# A nanobody against a bacterial GIY-YIG domain

A tryptophan on a β-strand marked this site on the target, a bacterial GIY-YIG domain-containing protein. Leucines and serines flanked it along the strand, and nearby helices supplied tyrosines, a methionine and an arginine.

Target sequence: MNRAWIYIVLCSDGSYYVGSTTDLEQRINDHNSSRYEGYTSSRLPVKLLWSSEFSDIRYAFEYERKIKKWSRAKKEALMRGDYDLLHILSRSTAMKERRSV

Starting nanobody: QVQLQESGGGLVQPGGSLRLSCAASGNTFRLYNMYWVRQAPEKGLEWVSTIFPEGDTTYYKDSVKGRFTVSRDNAKNTLYLQMNSLKPEDAAQYYCATNLGDPNGLLYRGQGTQVTVSS

Modelled complex:
């Protein structure tokens, strides 16, 4: 079972695009090779700014849909890491399974 | 999967310098935005610095701007934090991490390295 990513790229016009994929490196290459039709195809090249890896593609899809609707400022705060850091303590040691329950 | 290992901590006097390293395993390091965070005794985690996958965009907590420099070498799968002009309030366990604050995302973090600043 492959992992999934959500990602944010900077487009040539300075806008952000949010997407999801099971192969991040290939997806970025597809964007910049014009093999990915849509918003970015008229705003090439794109530059990867941020990504998040998920163990379940359903979480990636749901989070992508939320982030797409966020303001530019909120996307920038996400990319910087302006989150509550308590999640790091609960997830990064022996407590990861307990948090997911 | 990514495994992270911090090193380079130690004891320094105020005004001194340390360079922390974070070695990453695996071949996907270059795809991750990387973060330095720290935790002092009896305090919560504190964000310190962010660096984007290509290494050309960095952010710093205001209290460390001008003193700390984050960098990365994607060919060596290594993240760095150069810490200059160290102060007693910088004493903490320092961690490198991916993907801060995403409640449903995979978080990769090392075990940390201790920085102690003697007064």
């Amino acid at each position: 079972m492959n992992r999934a990513w959500i990602y944010i790229v900077l487009c040539s016009d300075g806008s952000y695009y949010v997407g999801s994929t099971t192969d991040l490196e290939q997806r970025i290459n597809d964007h910049n090779s014009s093999r990915y039709e849509g918003y970015t195809s008229s705003r090439l090249p794109v530059k990867l700014l941020w990504s998040s890896e998920f163990s379940d593609i359903r979480y990636a899809f749901e989070y992508e849909r939320k982030i797409k609707k966020w303001s530019r400022a909120k996307k920038e705060a996400l990319m910087r890491g302006d989150y509550d850091l308590l999640h790091i303590l609960s997830r990064s040691t022996a407590m990861k399974e307990r948090r997911s329950v | 999967q990514v495994q992270l290992q911090e090193s380079g901590g130690g004891l320094v006097q105020p005004g001194g310098s340390l360079r922390l390293s974070c070695a990453a395993s695996g071949n996907t390091f270059r795809l991750y935005n990387m973060y330095w965070v720290r935790q002092a005794p009896e305090k919560g985690l504190e964000w310190v610095s962010t660096i984007f996958p290509e290494g050309d965009t960095t952010y710093y907590k205001d209290s460390v701007k001008g003193r700390f420099t984050v960098s990365r070498d994607n060919a060596k799968n290594t993240l760095y934090l150069q810490m200059n002009s160290l102060k007693p309030e910088d004493a903490a366990q320092y961690y490198c991490a991916t993907n801060l604050g995403d409640p449903n995302g995979l978080l990769y973090r090392g075990q940390g390295t201790q920085v102690t600043v003697s007064s």

All structures and effects described here came from computation and are plausible predictions that no experiment has checked. Residues are numbered sequentially along each chain, without an antibody numbering scheme. Every mutation was in the binder, and each design was built from and compared with the best so far, called the working design.

## CDR2 and CDR3 across the strand and helices

The first design put tyrosine in place of Phe52 and aspartate in place of Glu54, and the call was that predicted binding went down. In the starting nanobody, Phe52 had rested against target Leu49 and Met79, and Glu54 against target Lys47. The mutant could not be placed reliably on the target, so its contacts offered no explanation. Neither mutation could be blamed alone, and the pair was dropped.

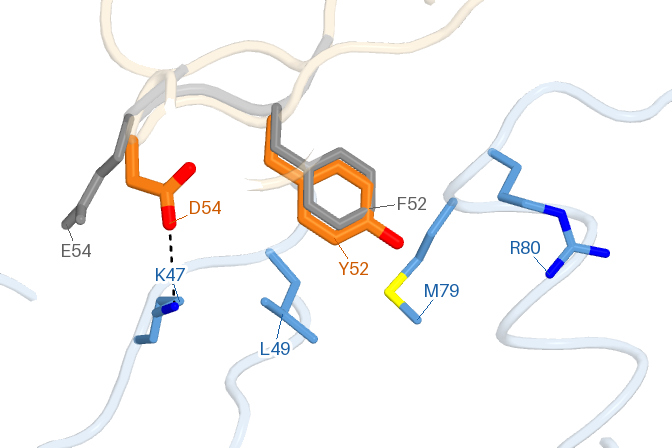
Tyrosine in place of Phe52 and aspartate in place of Glu54, near target Lys47, Leu49 and Met79, with old side chains gray, new ones orange and target residues blue. These views use one predicted model apiece and draw its polar contacts as dashes; the text counts only contacts that most of the models share.

Looking at tyrosine in place of Phe52, tryptophan in place of Asp102 and glycine in place of Leu106, the predicted binding verdict was favorable. Tyr52 kept the phenylalanine's partners. Where Asp102 had touched only target Tyr63, Trp102 also reached Trp50, Phe54, Ile67, Leu78 and Tyr83, a broad hydrophobic patch. Gly106 merely grazed target Tyr83, giving up the leucine's packing and its backbone hydrogen bond with target Glu53.

The pose shifted, and binder Tyr32 gained a hydrogen bond to target Trp5. Burial of the new ring or a more flexible loop might have helped, but their effects could not be separated. All three mutations entered the working design.

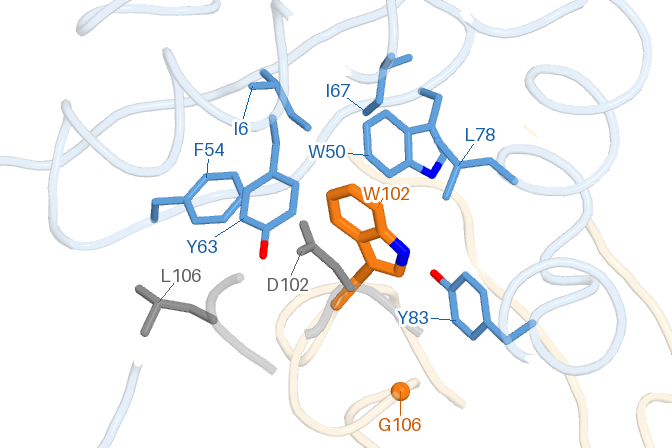
Tryptophan in place of Asp102 and glycine in place of Leu106, with target Trp50, Phe54, Tyr63 and Tyr83.

## Around CDR1 and the base of CDR3

With aspartate in place of Tyr32 and leucine in place of Pro53, interaction with the target was predicted to be strongly disfavored. Tyr32 had hydrogen-bonded to target Trp5 and Glu53, whereas Asp32 bonded to target Ser51. Leu53 did not maintain the proline's packing against target Leu48 and Leu49. A short acid near the target's glutamate was a plausible liability, although the paired mutations left the cause open. Neither was kept.

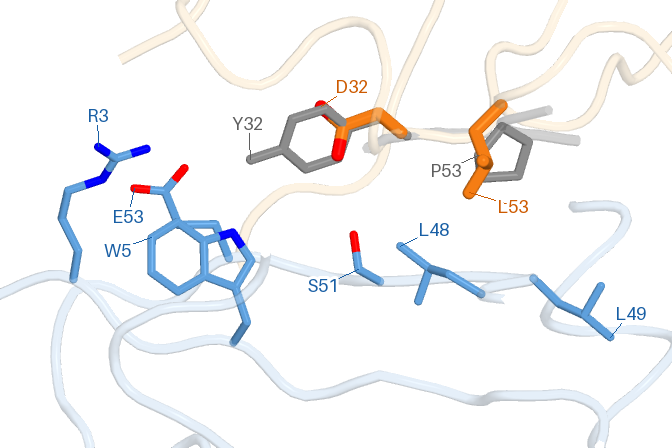
Aspartate in place of Tyr32 and leucine in place of Pro53, with target Trp5, Leu48, Leu49, Ser51 and Glu53.

The call for aspartate in place of Tyr35 was that predicted binding fell sharply. Tyr35 had hydrogen-bonded to the backbone of target Met79 and lain against Arg80 and Gly81. No dependable pose emerged for the mutant, so the reason could only be inferred: a small, charged side chain probably could not cover the same surface. Tyr35 stayed.

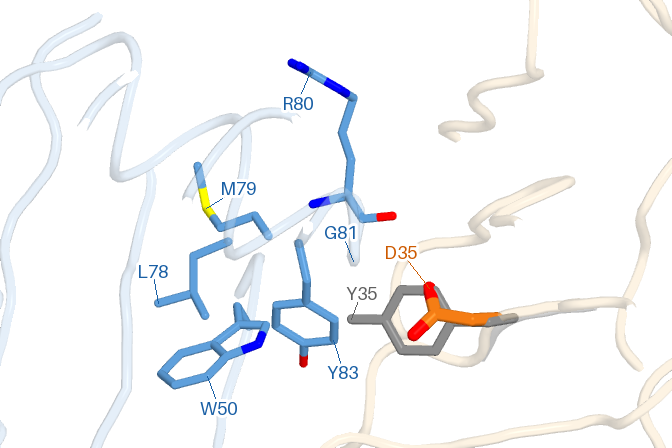
Aspartate in place of Tyr35, near target Met79, Arg80 and Gly81.

For valine in place of Leu107, the computed binding verdict was neutral. Leu107 had leaned on target Tyr83, while the shorter valine found no consistent partner. That contact apparently contributed little in this setting, and the working design was unchanged.

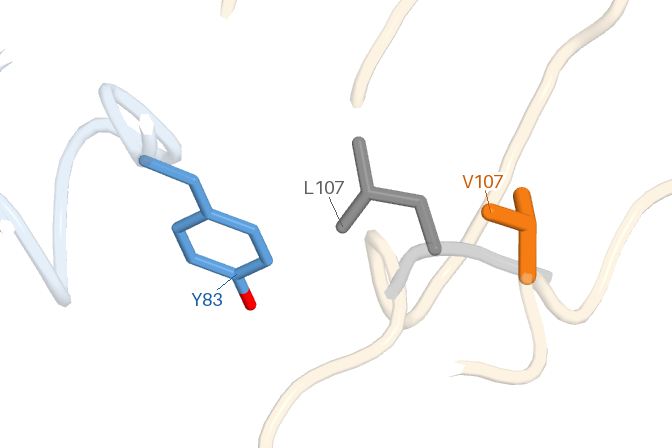
Valine in place of Leu107, with target Tyr83.

In the variant with phenylalanine in place of Tyr35, the modelled interaction was essentially unaffected. Phe35 touched target Leu85 instead of the tyrosine's partners, and the hydrogen bond to target Met79 disappeared. Elsewhere, binder Asn104 gained one to target Tyr63. Set beside the aspartate result, this suggested that the ring mattered more than its hydroxyl. The working design kept tyrosine.

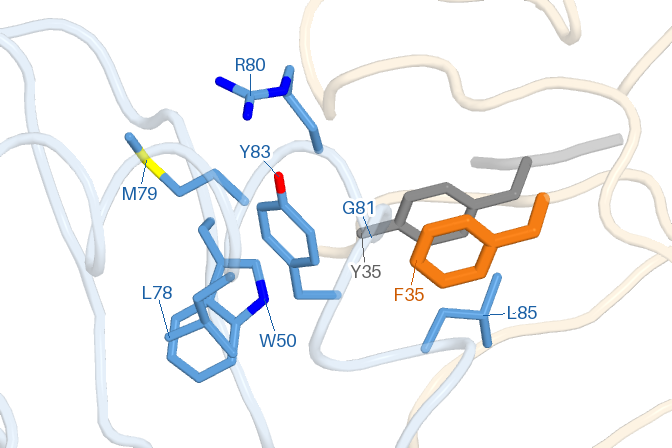
Phenylalanine in place of Tyr35, with target Met79, Arg80, Gly81 and Leu85.

## The target strand from Lys47 to Trp50

For tryptophan in place of Asp56, the call was a drop in predicted binding. Asp56 had formed a salt bridge with target Lys47, and Trp56 made no lasting contact. The larger side chain seemingly offered nothing to replace the charge pairing, so the aspartate remained.

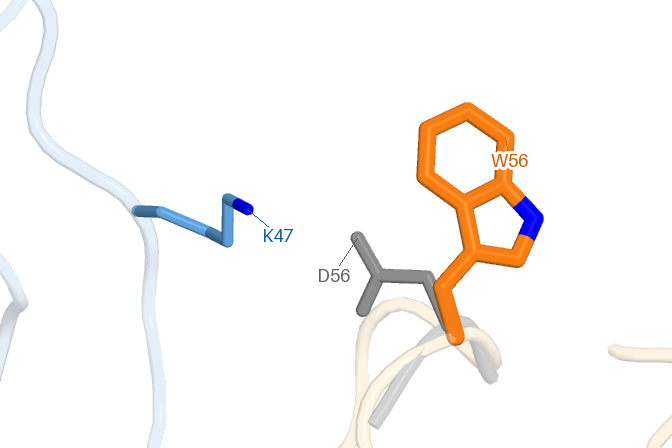
Tryptophan in place of Asp56, with target Lys47.

Looking at phenylalanine in place of Pro53, the predicted verdict on binding was strongly unfavorable. Proline had fitted against target Leu48 and Leu49, but the mutant had no trustworthy placement. An aromatic ring may have been too bulky here, though there were no new contacts to confirm this. The mutation was discarded.

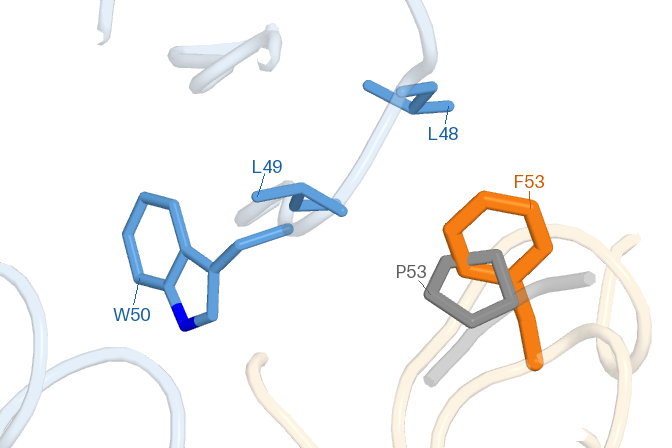
Phenylalanine in place of Pro53, near target Leu48, Leu49 and Trp50.

With isoleucine in place of both Pro53 and Asn104, interaction with the target was predicted to be favored. Ile53 held on to target Leu48 and Leu49 and added Trp50. Asn104 had lacked a stable partner, whereas Ile104 met target Ile67 on a helix. The pose moved, and binder Asn33 and Trp102 lost their packing against target Trp50. Both new side chains brought hydrocarbon to hydrophobic surfaces, so either might have supplied the gain. Both were carried forward.

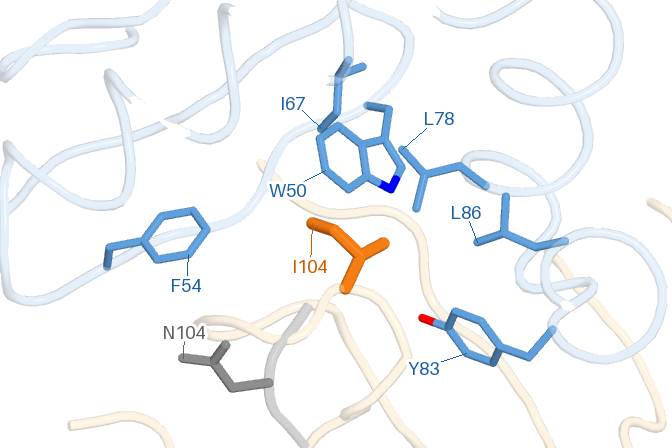
Isoleucine in place of Asn104, with the old binder laid onto the new pose, near target Phe54, Ile67 and Tyr83.

The call for leucine in place of Ile53 was that predicted binding went up. Leu53 packed against target Leu48 and Leu49 but no longer touched Trp50, and the pose shifted again. The contacts alone did not explain the gain, though leucine's different branching may have fitted better. Leucine had also appeared in the poorly ranked design with Asp32, which suggested that the aspartate or the earlier surroundings had been responsible there. Leu53 joined the working design.

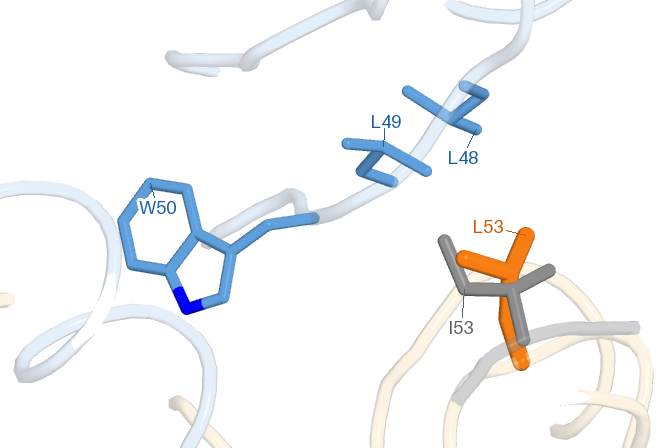
Leucine in place of Ile53, with target Leu48, Leu49 and Trp50.

## Aromatic side chains in the three loops

For phenylalanine in place of Tyr32 together with glycine in place of Trp102, the computed binding verdict was unfavorable. Phe32 lay against target Trp5 and Glu53 but lacked the hydroxyl that had hydrogen-bonded to them. Gly102 made a backbone hydrogen bond to target Ser52, while binder Gly101 lost its own, and the tryptophan's contacts with target Tyr63, Trp70 and Tyr83 vanished. Either mutation could have caused the decline, and neither was retained.

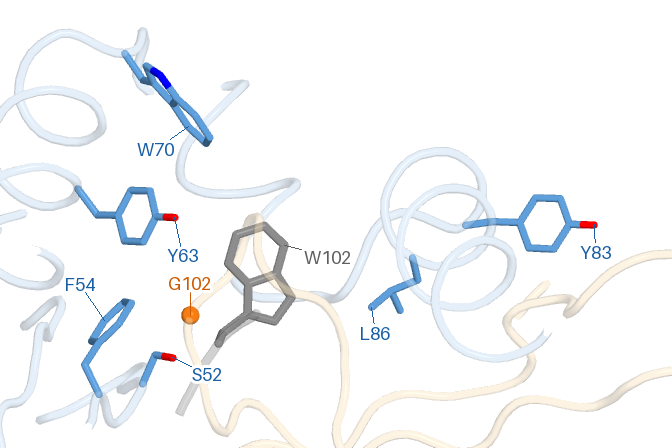
Glycine in place of Trp102, with target Ser52, Tyr63, Trp70 and Tyr83.

With tryptophan in place of Tyr52 and leucine in place of Pro103, the modelled interaction was heavily disfavored. Trp52 still covered target Leu49 and Met79 and added a hydrogen bond to the Met79 backbone, but binder Tyr35 lost its bond to that backbone and its packing against target Arg80. Leu103 touched target Thr93 instead of the proline's partner, Tyr63. Crowding by the larger ring and loss of proline's rigidity were both possible causes. The working design stood.

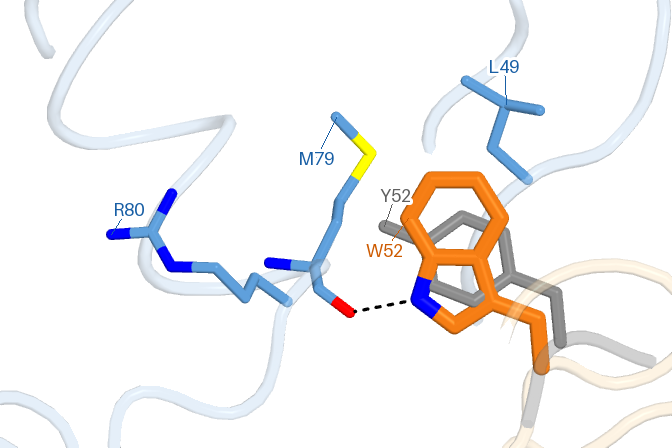
Tryptophan in place of Tyr52, with target Leu49, Met79 and Arg80.

## The surface around target Trp50 and Ser52

The next design put asparagine in place of Thr50, histidine in place of Tyr52 and tyrosine in place of Asn99, and the call was a steep fall in predicted binding. Thr50 had packed against target Arg80 and bonded to its backbone, whereas Asn50 only brushed that region. His52 kept target Leu49 and bonded to the Leu48 backbone, but lost Met79.

Binder Asn99 had sat against target Trp50 and Ser52 while hydrogen-bonding to the Ser51 backbone. Tyr99 kept Trp50 but reached toward target Leu78, Gly81 and Tyr83. The new contacts apparently did not compensate for the old, though no single mutation could be blamed. All three were set aside.

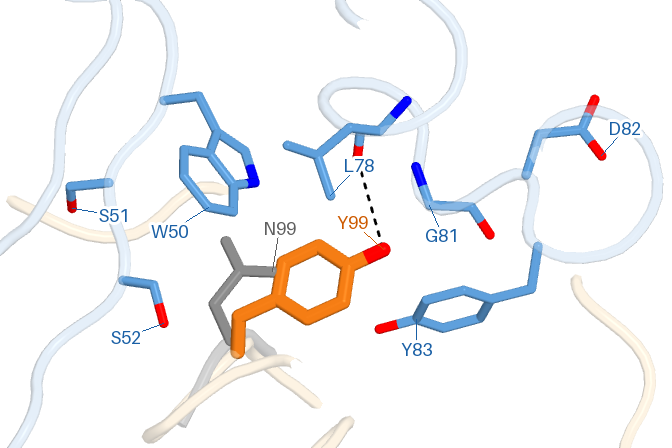
Tyrosine in place of Asn99, with target Trp50, Ser51, Leu78 and Tyr83.

Looking at isoleucine in place of Leu31 and histidine in place of Asn99, the predicted binding verdict was unfavorable. Ile31 preserved the contact with target Leu24 and the backbone hydrogen bond to Ser51, exchanging Glu25 for Trp5. His99 hydrogen-bonded to target Trp50 and Tyr83, but not to the Ser51 backbone. That missing bond may have outweighed the new ones, although Ile31 could also have contributed. Neither mutation was adopted.

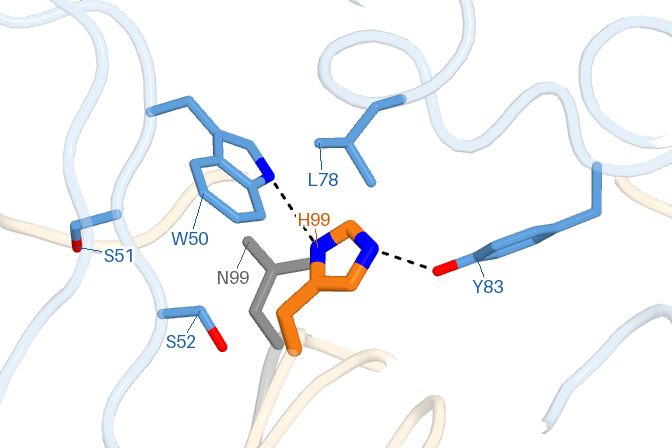
Histidine in place of Asn99, with target Trp50, Ser51, Ser52 and Tyr83.

In the variant with leucine in place of Asn99, interaction was predicted to be strongly disfavored. Leu99 made only a hydrogen bond from its backbone to target Ser52, losing the asparagine's packing and its bond to target Ser51. Leucine is close to asparagine in size, so this lone mutation pointed to a need for the polar amide. All three replacements at this position had lost the Ser51 bond, and Asn99 stayed.

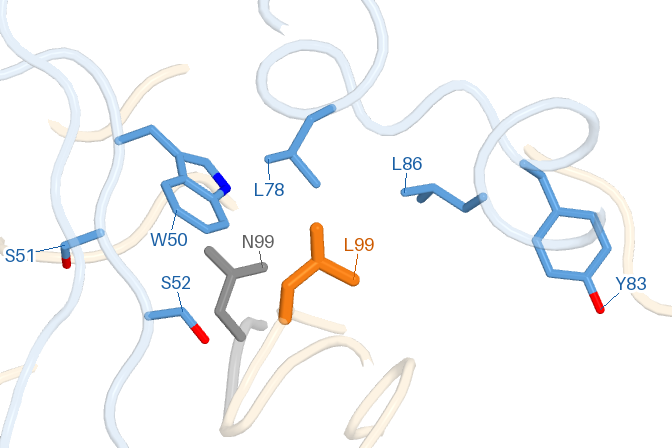
Leucine in place of Asn99, with target Trp50, Ser51 and Ser52.

## CDR3 beside target Tyr63

The call for aspartate in place of Trp102 was that predicted binding rose sharply. Trp102 had contacted target Tyr63, Trp70 and Tyr83. Asp102 touched only Tyr63 but also hydrogen-bonded to it, and binder Ile104 gained packing against target Tyr63 and Trp70. The smaller residue probably made room for the isoleucine while supplying a side-chain hydrogen bond that glycine could not.

This mutation restored the starting residue and was kept. Tryptophan had arrived alongside two other mutations and before Ile104, so it may have been useful only in that setting, or never useful at all.

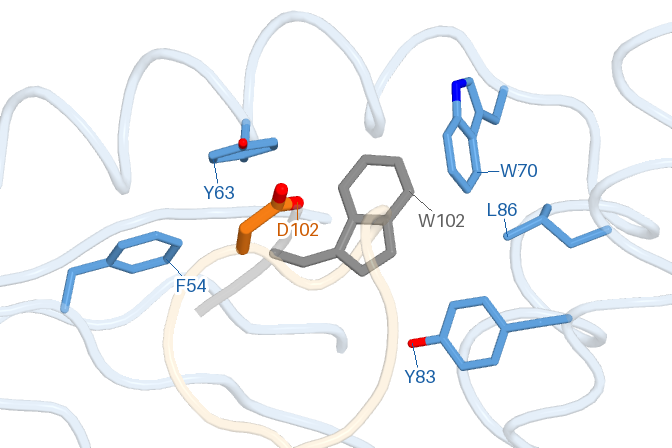
Aspartate in place of Trp102, with target Tyr63, Trp70 and Tyr83.

## The whole interface

That design was the best overall, with predicted binding far better than the start and a confidently modelled interface. It carried tyrosine in place of Phe52, leucine in place of Pro53, isoleucine in place of Asn104 and glycine in place of Leu106.

Final nanobody: QVQLQESGGGLVQPGGSLRLSCAASGNTFRLYNMYWVRQAPEKGLEWVSTIYLEGDTTYYKDSVKGRFTVSRDNAKNTLYLQMNSLKPEDAAQYYCATNLGDPIGGLYRGQGTQVTVSS

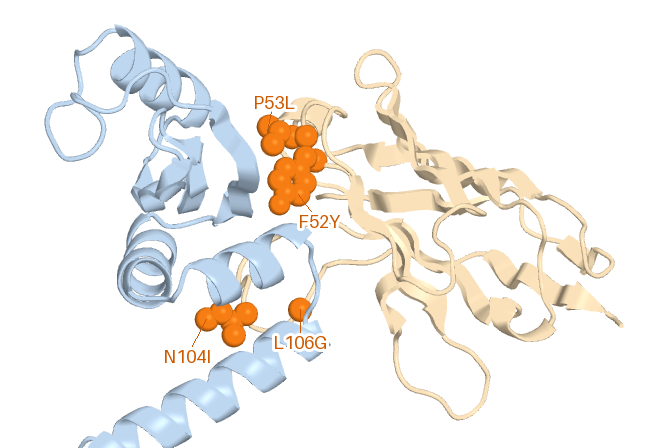
The whole final complex, with the target pale blue, the binder pale orange and side chains that differ from the start as orange spheres.

Along the target's strand, the predictions favored an acid at binder position 56 for Lys47, an aliphatic side chain, preferably leucine, at 53 for Leu48 and Leu49, and asparagine at 99 for Trp50 and the Ser51 backbone. Near target Met79 they favored an aromatic ring at binder position 35, with the hydroxyl optional. Around target Tyr63 and Trp70, they preferred a small hydrogen-bonding aspartate at 102 beside the hydrophobic Ile104. Binder Tyr32, Thr50, Tyr52 and Pro103 also carried contacts, but these residues, like Ile104 and Gly106, were tested only in combination.

The predictions argued against aspartate at binder position 35, phenylalanine at 53, tryptophan at 56, loss of the amide at 99, and tryptophan at 102 once Ile104 was present. On this target, they often favored a modest side chain matched to its partner over a larger one that touched more residues.